Interviewer: An arginine on an exposed strand marks this site on a chemotaxis phosphatase CheX-like domain-containing protein from Acidobacteriota.

The target is: MTHEQLTQMIGTATHDVFSTMLGIELEDGESYVDDAPPAPAEGVLALVGLAGTWAGSGTVACSATLARHISGQLLMQEFQHVDEEVLDAMGEVCNMILGNVKTLLEEHLGPMGLSIPTVIFGRNFTTRSVAKSQWSVVKFNCAGEVLEVHLCLVPSRETSVTHRHPAVLSLNNS

The starting minibinder is: EEGILTLRIAFENNEKFAQEVTFNADDEDSELRLKPVPSADATPEAGGFYVEVEGDEEKARELVKDFPVKVRIIR

Folding the sequences together gives this model.
């Protein structure tokens, strides 16, 4: 699976979701491969895990302003703040985009699973990918803002990581 | 710095792809919220995710007390 093919899958999936679910025609922006995704300092970042014979992570990122706009189109209302409904909507958009990418990938890579998305919102933070891997980064222009979709995939045999800390406190809120 | 917290958002079956988010809990211009979003399309094979928090124990506990996911605090 080449990065050009992944970029095409991401482009097709993202355009389809925005056109059919949001009524938004995206403009294509920059696309590239790097050993880390962009590291935003603010805004909304939705994350999802991929698992199967191949494993990875997918990401959808944008500004708070764009997140409110996207959520408004999905839910047919206006949002003045990034509240829980905006986070829920961005998680759903991430699920739709990466779910469509997963379906396309399964035709080439065999069965895959998708985690629930986790959505981060904040200001004046720093992000960093824990391990260096090849990330496909695809950008779009939407309403004067940038939407980013990131994807990294590796064979599952390369995903095991062992880490131990002497002072670990576990909390379970189930 | 005493107020610095690092959250490691990790997938149980795919920890290589964890993302770290660092912010200053003592900075009033800094903010972080995290929310898992339920999905009917999620599969058990993908596993869950968890959050590890590194930094001052008291601030870490306060940050994560209402998180709806499994959390580990690391020193």
């Amino acid at each position: 699976m080449t990065h050009e093919q992944l970029t095409q899958m991401i482009g097709t999936a993202t355009h389809d979701v925005f056109s059919t679910m949001l009524g938004i025609e995206l403009e294509d922006g920059e696309s590239y491969v790097d050993d880390a995704p962009p590291a935003p300092a603010e805004g909304v970042l939705a994350l999802v895990g991929l698992a199967g014979t191949w494993a990875g992570s997918g990401t959808v990122a944008c500004s708070a302003t764009l997140a409110r706009h996207i959520s408004g189109q999905l839910l047919m209302q206006e949002f003045q703040h990034v509240d829980e409904e905006v986070l829920d909507a961005m998680g759903e958009v991430c699920n739709m985009i990466l779910g469509n990418v997963k379906t396309l990938l399964e035709e080439h890579l065999g069965p895959m699973g998708l985690s629930i998305p986790t959505v981060i919102f904040g200001r004046n933070f720093t992000t960093r990918s824990v391990a260096k891997s090849q990330w496909s980064v695809v950008k779009f222009n939407c309403a004067g803002e940038v939407l980013e979709v990131h994807l990294c995939l590796v064979p599952s045999r390369e995903t095991s990581v062992t880490h131990r800390h002497p002072a670990v406190l576990s909390l379970n809120n189930s | 710095e005493e107020g610095i917290l690092t959250l490691r958002i990790a997938f149980e079956n795919n920890e290589k792809f964890a993302q770290e988010v660092t912010f200053n809990a003592d900075d009033e211009d800094s903010e972080l919220r995290l929310k898992p979003v339920p999905s009917a399309d999620a599969t058990p094979e993908a596993g869950g995710f968890y959050v590890e928090v590194e930094g001052d124990e008291e601030k870490a506990r306060e940050l994560v007390k209402d998180f709806p996911v499994k959390v580990r605090i690391i020193r």

How are substitutions in the binder judged?

Designer: Each candidate is compared with the reference, the best design so far. All structures and outcomes are computed, not measured.

Interviewer: Binder Phe49 rests on target Ile116 and Thr118, and binder Ile73 on target Leu169. With proline in place of Phe49 and valine in place of Ile73, should I expect binding to be kept, gained or lost?

Designer: Likely gained, so this becomes the reference. Pro49 keeps only the Ile116 contact, and Val73 has no steady partner. The contacts don't explain the gain, and neither substitution can take sole credit.

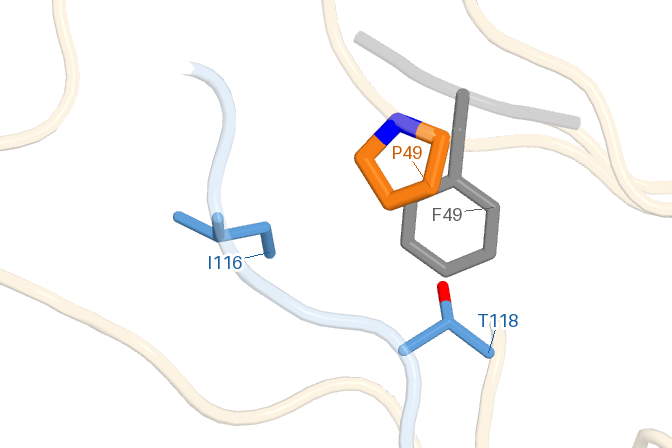
Proline (orange) in place of Phe49 (gray), with target Ile116 and Thr118 (blue). In every panel, a dashed line is a polar contact in that particular model; a bond that most other predictions lack is treated as absent in the text.

Interviewer: Binder Val69 makes no lasting target contact. Is binding gained or reduced with glycine in its place?

Designer: Gained, by prediction, and the glycine carries forward. It has no lasting contact either, so the effect may be indirect, perhaps through the loop's shape.

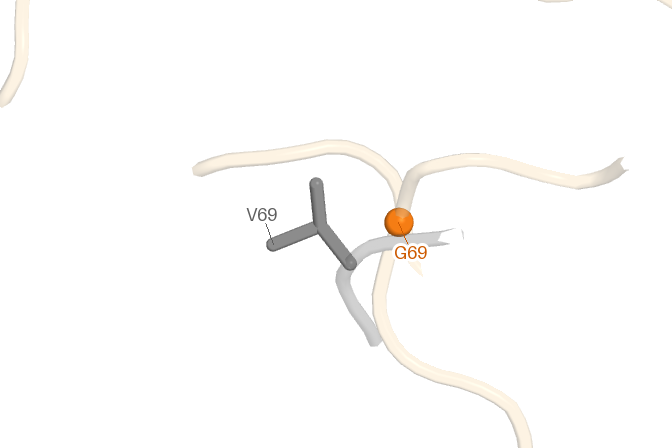
Glycine in place of Val69, with no target residue near enough to draw.

Interviewer: Binder Val37 lies against target Asp88 and Gly91 and pairs backbones with Pro117. Would lysine in its place disrupt binding?

Designer: Yes, modelled binding suffers. Lysine adds contacts with target Glu92 and Pro117, but binder Lys35 leaves target Leu87. A long side chain may crowd this spot despite the nearby acids.

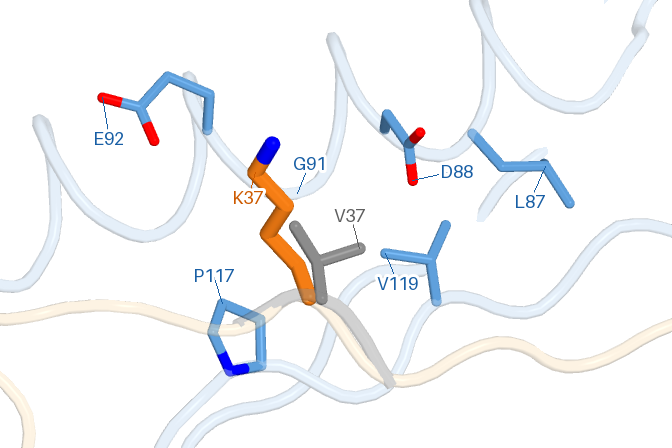
Lysine in place of Val37, with target Asp88, Gly91, Glu92 and Pro117.

Interviewer: Binder Gln19 touches target Leu47 and Ser129. Would methionine in its place be preferred?

Designer: No, the reference is predicted to bind better. Methionine keeps Leu47 but loses Ser129, suggesting that a polar tip suits the serine's hydroxyl.

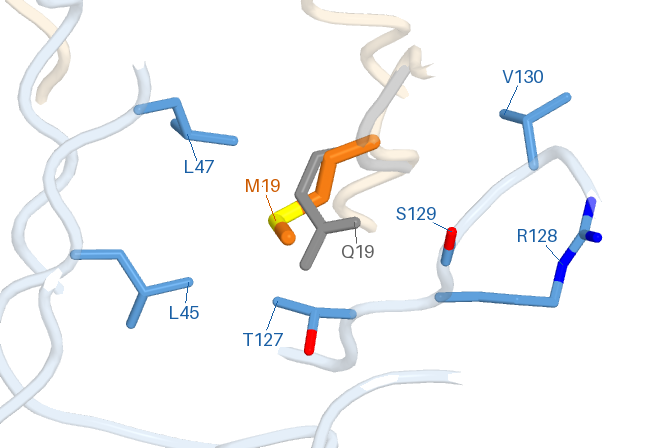
Methionine in place of Gln19, with target Leu45, Leu47 and Ser129.

Interviewer: Binder Glu20 forms a salt bridge with target Arg128, while binder Lys35 bridges to target Glu84 and Asp88 and touches Leu87. Which way do aspartate in place of Glu20 and alanine in place of Lys35 push binding?

Designer: Downward, in the model. Both keep their backbone hydrogen bonds but lose their salt bridges. Aspartate is probably too short and alanine has no charge, though their effects can't be separated.

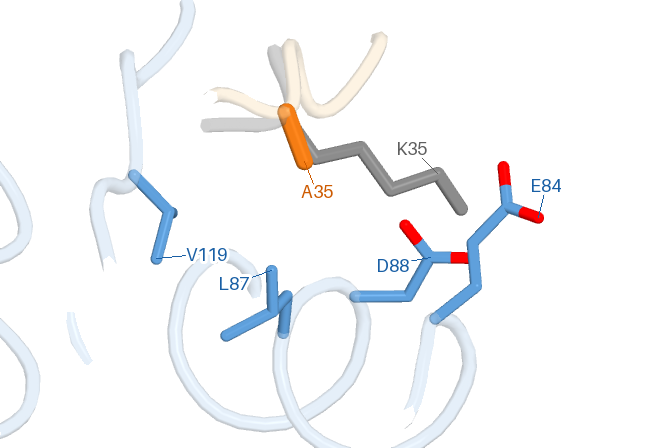
Alanine in place of Lys35, with target Glu84, Leu87 and Asp88.

Interviewer: Binder Arg33 pairs with and leans on target Phe121, and hydrogen-bonds to Val82's backbone. Binder Pro49 touches target Ile116. Would I regret ordering isoleucine in place of Arg33 with valine in place of Pro49?

Designer: Probably; predicted binding gets worse. Ile33 keeps only Phe121, and Val49 merely grazes the target. Losing a positive charge near target Asp83 and Glu84 may matter, as may losing proline's rigidity.

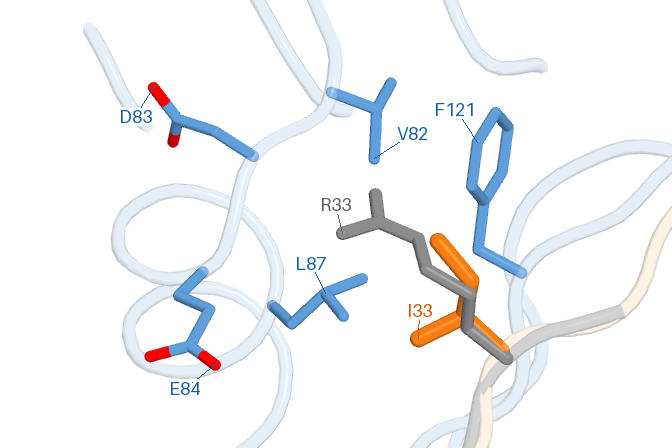
Isoleucine in place of Arg33, with target Val82, Asp83, Glu84 and Phe121.

Interviewer: Binder Glu31 touches target Gly122 and holds Arg123 by backbone pairing and a salt bridge. With arginine in place of Glu31, and phenylalanine in place of Arg33 beside target Val82 and Phe121, is binding kept, gained or lost?

Designer: Likely lost, by a large computed margin. Backbone pairing survives and Phe33 meets Phe121, but Arg31 puts a positive charge beside Arg123. Repulsion is plausible, although either substitution could contribute.

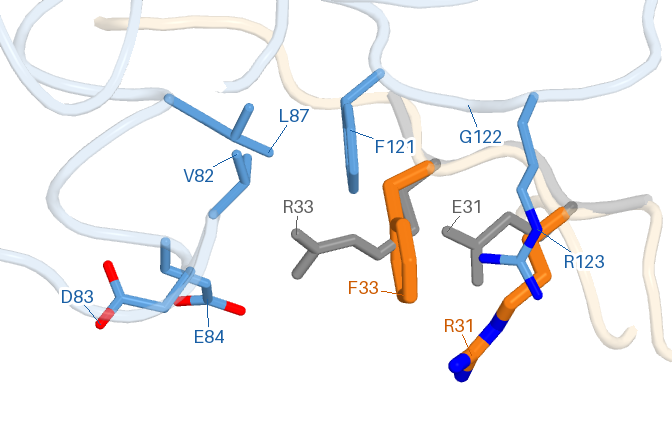
Phenylalanine in place of Arg33 and arginine in place of Glu31, with target Val82, Phe121 and Arg123.

Interviewer: Binder Pro36 only brushes target Ile116, Pro117 and Thr118, while binder Val37 sits on target Asp88 and Gly91. Is binding gained or reduced with tyrosine in place of Pro36 and phenylalanine in place of Val37?

Designer: Greatly reduced, the prediction says. Tyr36 settles on Ile116 and Phe37 adds target Glu92 and Pro117, but binder Ser39 and Thr43 each lose a hydrogen bond. Together, the rings may displace that loop.

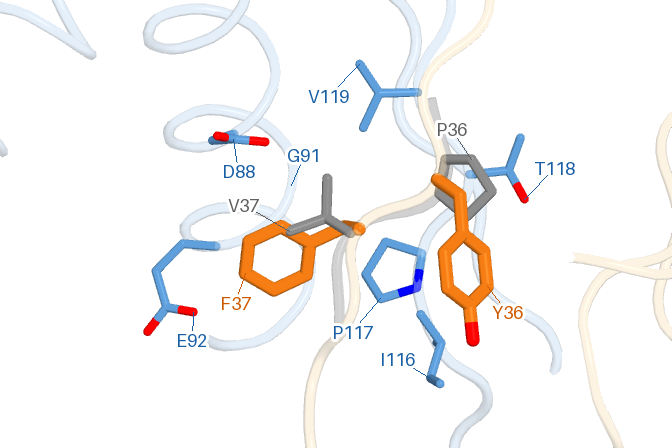
Phenylalanine in place of Val37 and tyrosine in place of Pro36, with target Asp88, Gly91, Ile116 and Pro117.

Interviewer: Binder Asn14 hydrogen-bonds to target Gly56's backbone, and binder Glu31 holds target Arg123. Would aspartate in place of Asn14 with glutamine in place of Glu31 disrupt binding?

Designer: Yes, severely in the model. Asp14 has no steady contact, and Gln31 just skims target Phe121 and Gly122. Aspartate lacks asparagine's hydrogen-bond donor and glutamine lacks glutamate's charge, so both may contribute.

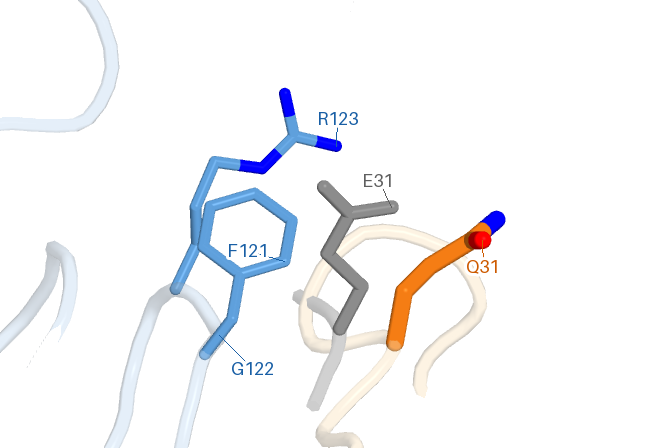
Glutamine in place of Glu31, with target Phe121, Gly122 and Arg123.

Interviewer: Binder Glu28 hydrogen-bonds through its backbone to target Arg123. Would glutamine in its place be preferred?

Designer: No, the reference is expected to bind better. That bond disappears, as does binder Asn14's bond to target Gly56. Negative charge might help near Arg123, but the contacts give no clear cause.

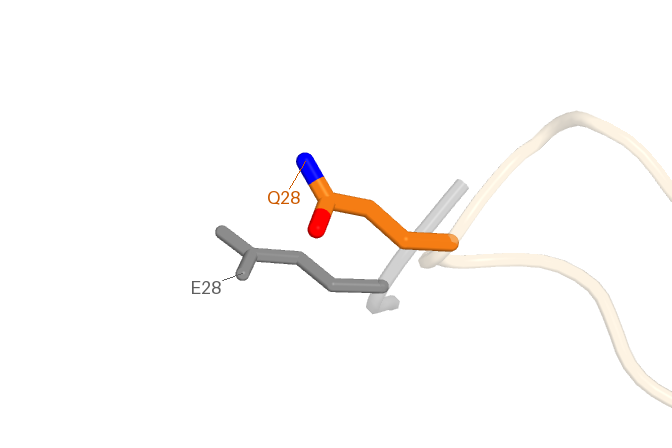
Glutamine in place of Glu28, with no target residue near enough to draw.

Interviewer: In which direction does tyrosine in place of Asn14, the partner of target Gly56, push binding?

Designer: Downward, as computed. The ring lies on target Ala51 and Ala55, but the hydrogen bond is gone. Nonpolar contact apparently doesn't repay that loss.

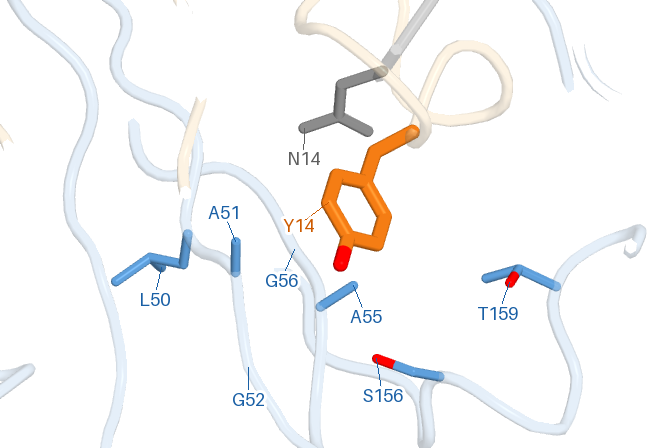
Tyrosine in place of Asn14, with target Ala51, Ala55 and Gly56.

Interviewer: Binder Arg33 still engages target Val82 and Phe121. Would I regret ordering lysine in its place?

Designer: No, it improves predicted binding and becomes the reference. Lys33 keeps both Phe121 interactions without the Val82 bond, so that bond looks dispensable. Binder Gln19 also gains contact with target Leu45 and a hydrogen bond to Ser129. The retained charge may suit the nearby acids, but why lysine beats arginine is unclear.

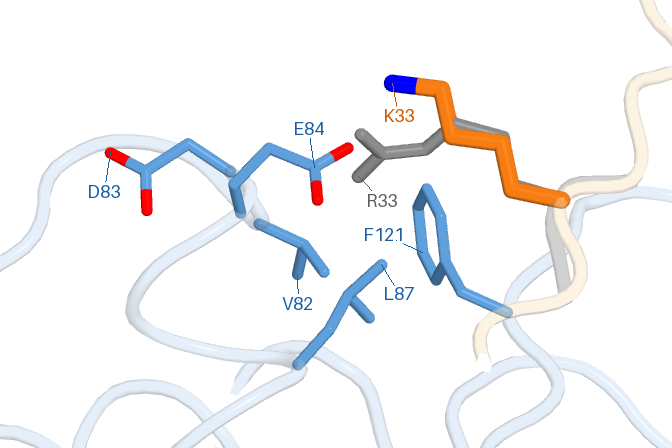
Lysine in place of Arg33, with target Val82, Asp83, Glu84 and Phe121.

Interviewer: Binder Phe23 rests against target Phe125. Is a candidate with leucine in its place expected to keep, gain or lose binding?

Designer: Likely to lose some. Leucine still touches Phe125, but an aromatic ring may fit it better. Binder Lys16 and Gln19 also lose hydrogen bonds to the target.

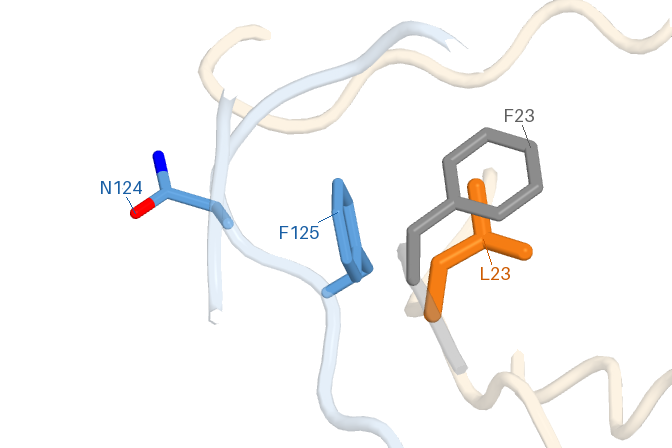
Leucine in place of Phe23, with target Asn124 and Phe125.

Interviewer: Binder Thr43 touches target Gly113 and bonds to Leu114's backbone through both backbone and side chain. Is binding gained or reduced with aspartate in its place?

Designer: Neither; the prediction is about the same, so the reference stays. Aspartate keeps Gly113 and the backbone pairing. The hydroxyl's bond goes, as does binder Asp41's bond to target Asn95, suggesting neither is essential.

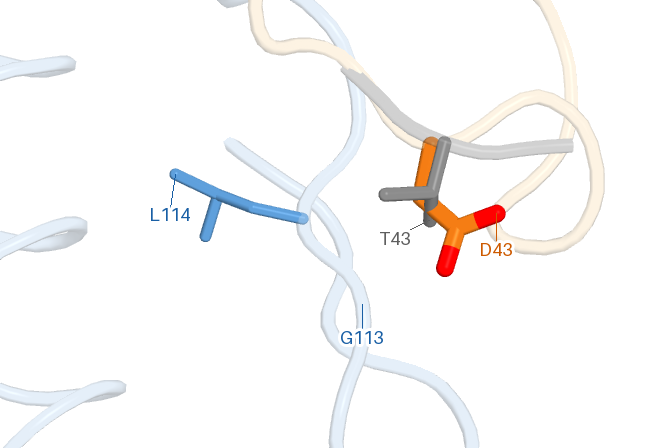
Aspartate in place of Thr43, with target Gly113 and Leu114.

Interviewer: Binder Asp29 hydrogen-bonds through its backbone to target Arg123 and Asn124. Would glutamate in its place disrupt binding?

Designer: Yes, modelled binding falls. Both bonds persist, so the local contacts don't explain it, though binder Gln19 loses its bond to target Ser129.

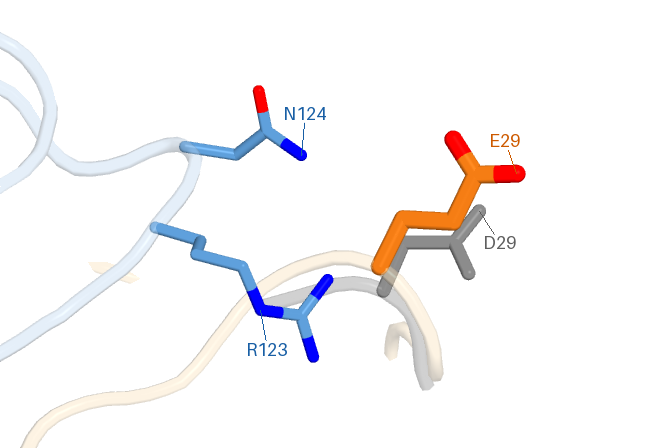
Glutamate in place of Asp29, with target Arg123 and Asn124.

Interviewer: Which design comes out best overall?

Designer: The one with lysine in place of Arg33, proline in place of Phe49, glycine in place of Val69 and valine in place of Ile73. It is predicted to bind far better than the start, with a confidently modelled interface.

Its sequence is: EEGILTLRIAFENNEKFAQEVTFNADDEDSELKLKPVPSADATPEAGGPYVEVEGDEEKARELVKDFPGKVRVIR

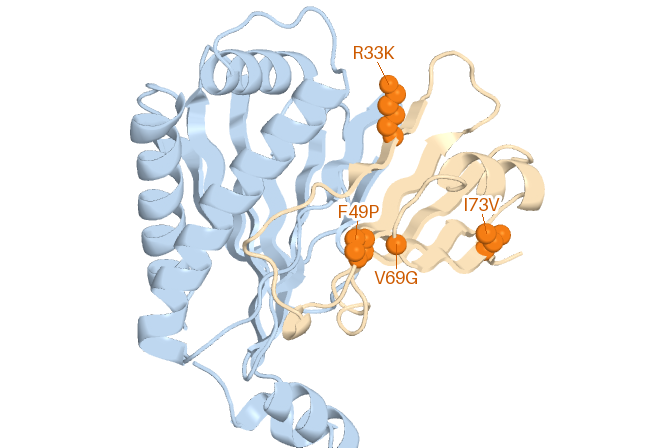
The final complex, with the target pale blue, the binder pale orange and side chains that differ from the start as orange spheres.

Interviewer: What does this target want from a binder?

Designer: The predictions favor backbone pairing along the target from Leu114 to Ala131, chiefly through the binder's second and third strands and adjoining loops. Matching charges accompany it: binder Glu20 for target Arg128, binder Glu31 for target Arg123, and binder Lys35 for target Glu84 and Asp88, though the evidence for each comes from double substitutions.

Nonpolar contact comes from binder Phe11 and Phe17 on the target's sheet, and binder Ile9 and Leu34 on target Ile120, none of them varied here. Where single substitutions inform us, the predictions favor a binder with aromatic Phe23, hydrogen-bonding amides at Asn14 and Gln19, compact Val37, acidic Glu28 and Asp29, Lys33 and Gly69. Thr43 tolerates aspartate.

They disfavor bulk at binder position 37, positive charge facing target Arg123, and trading well-placed polar groups for nonpolar ones, even when the new side chain touches more of the target.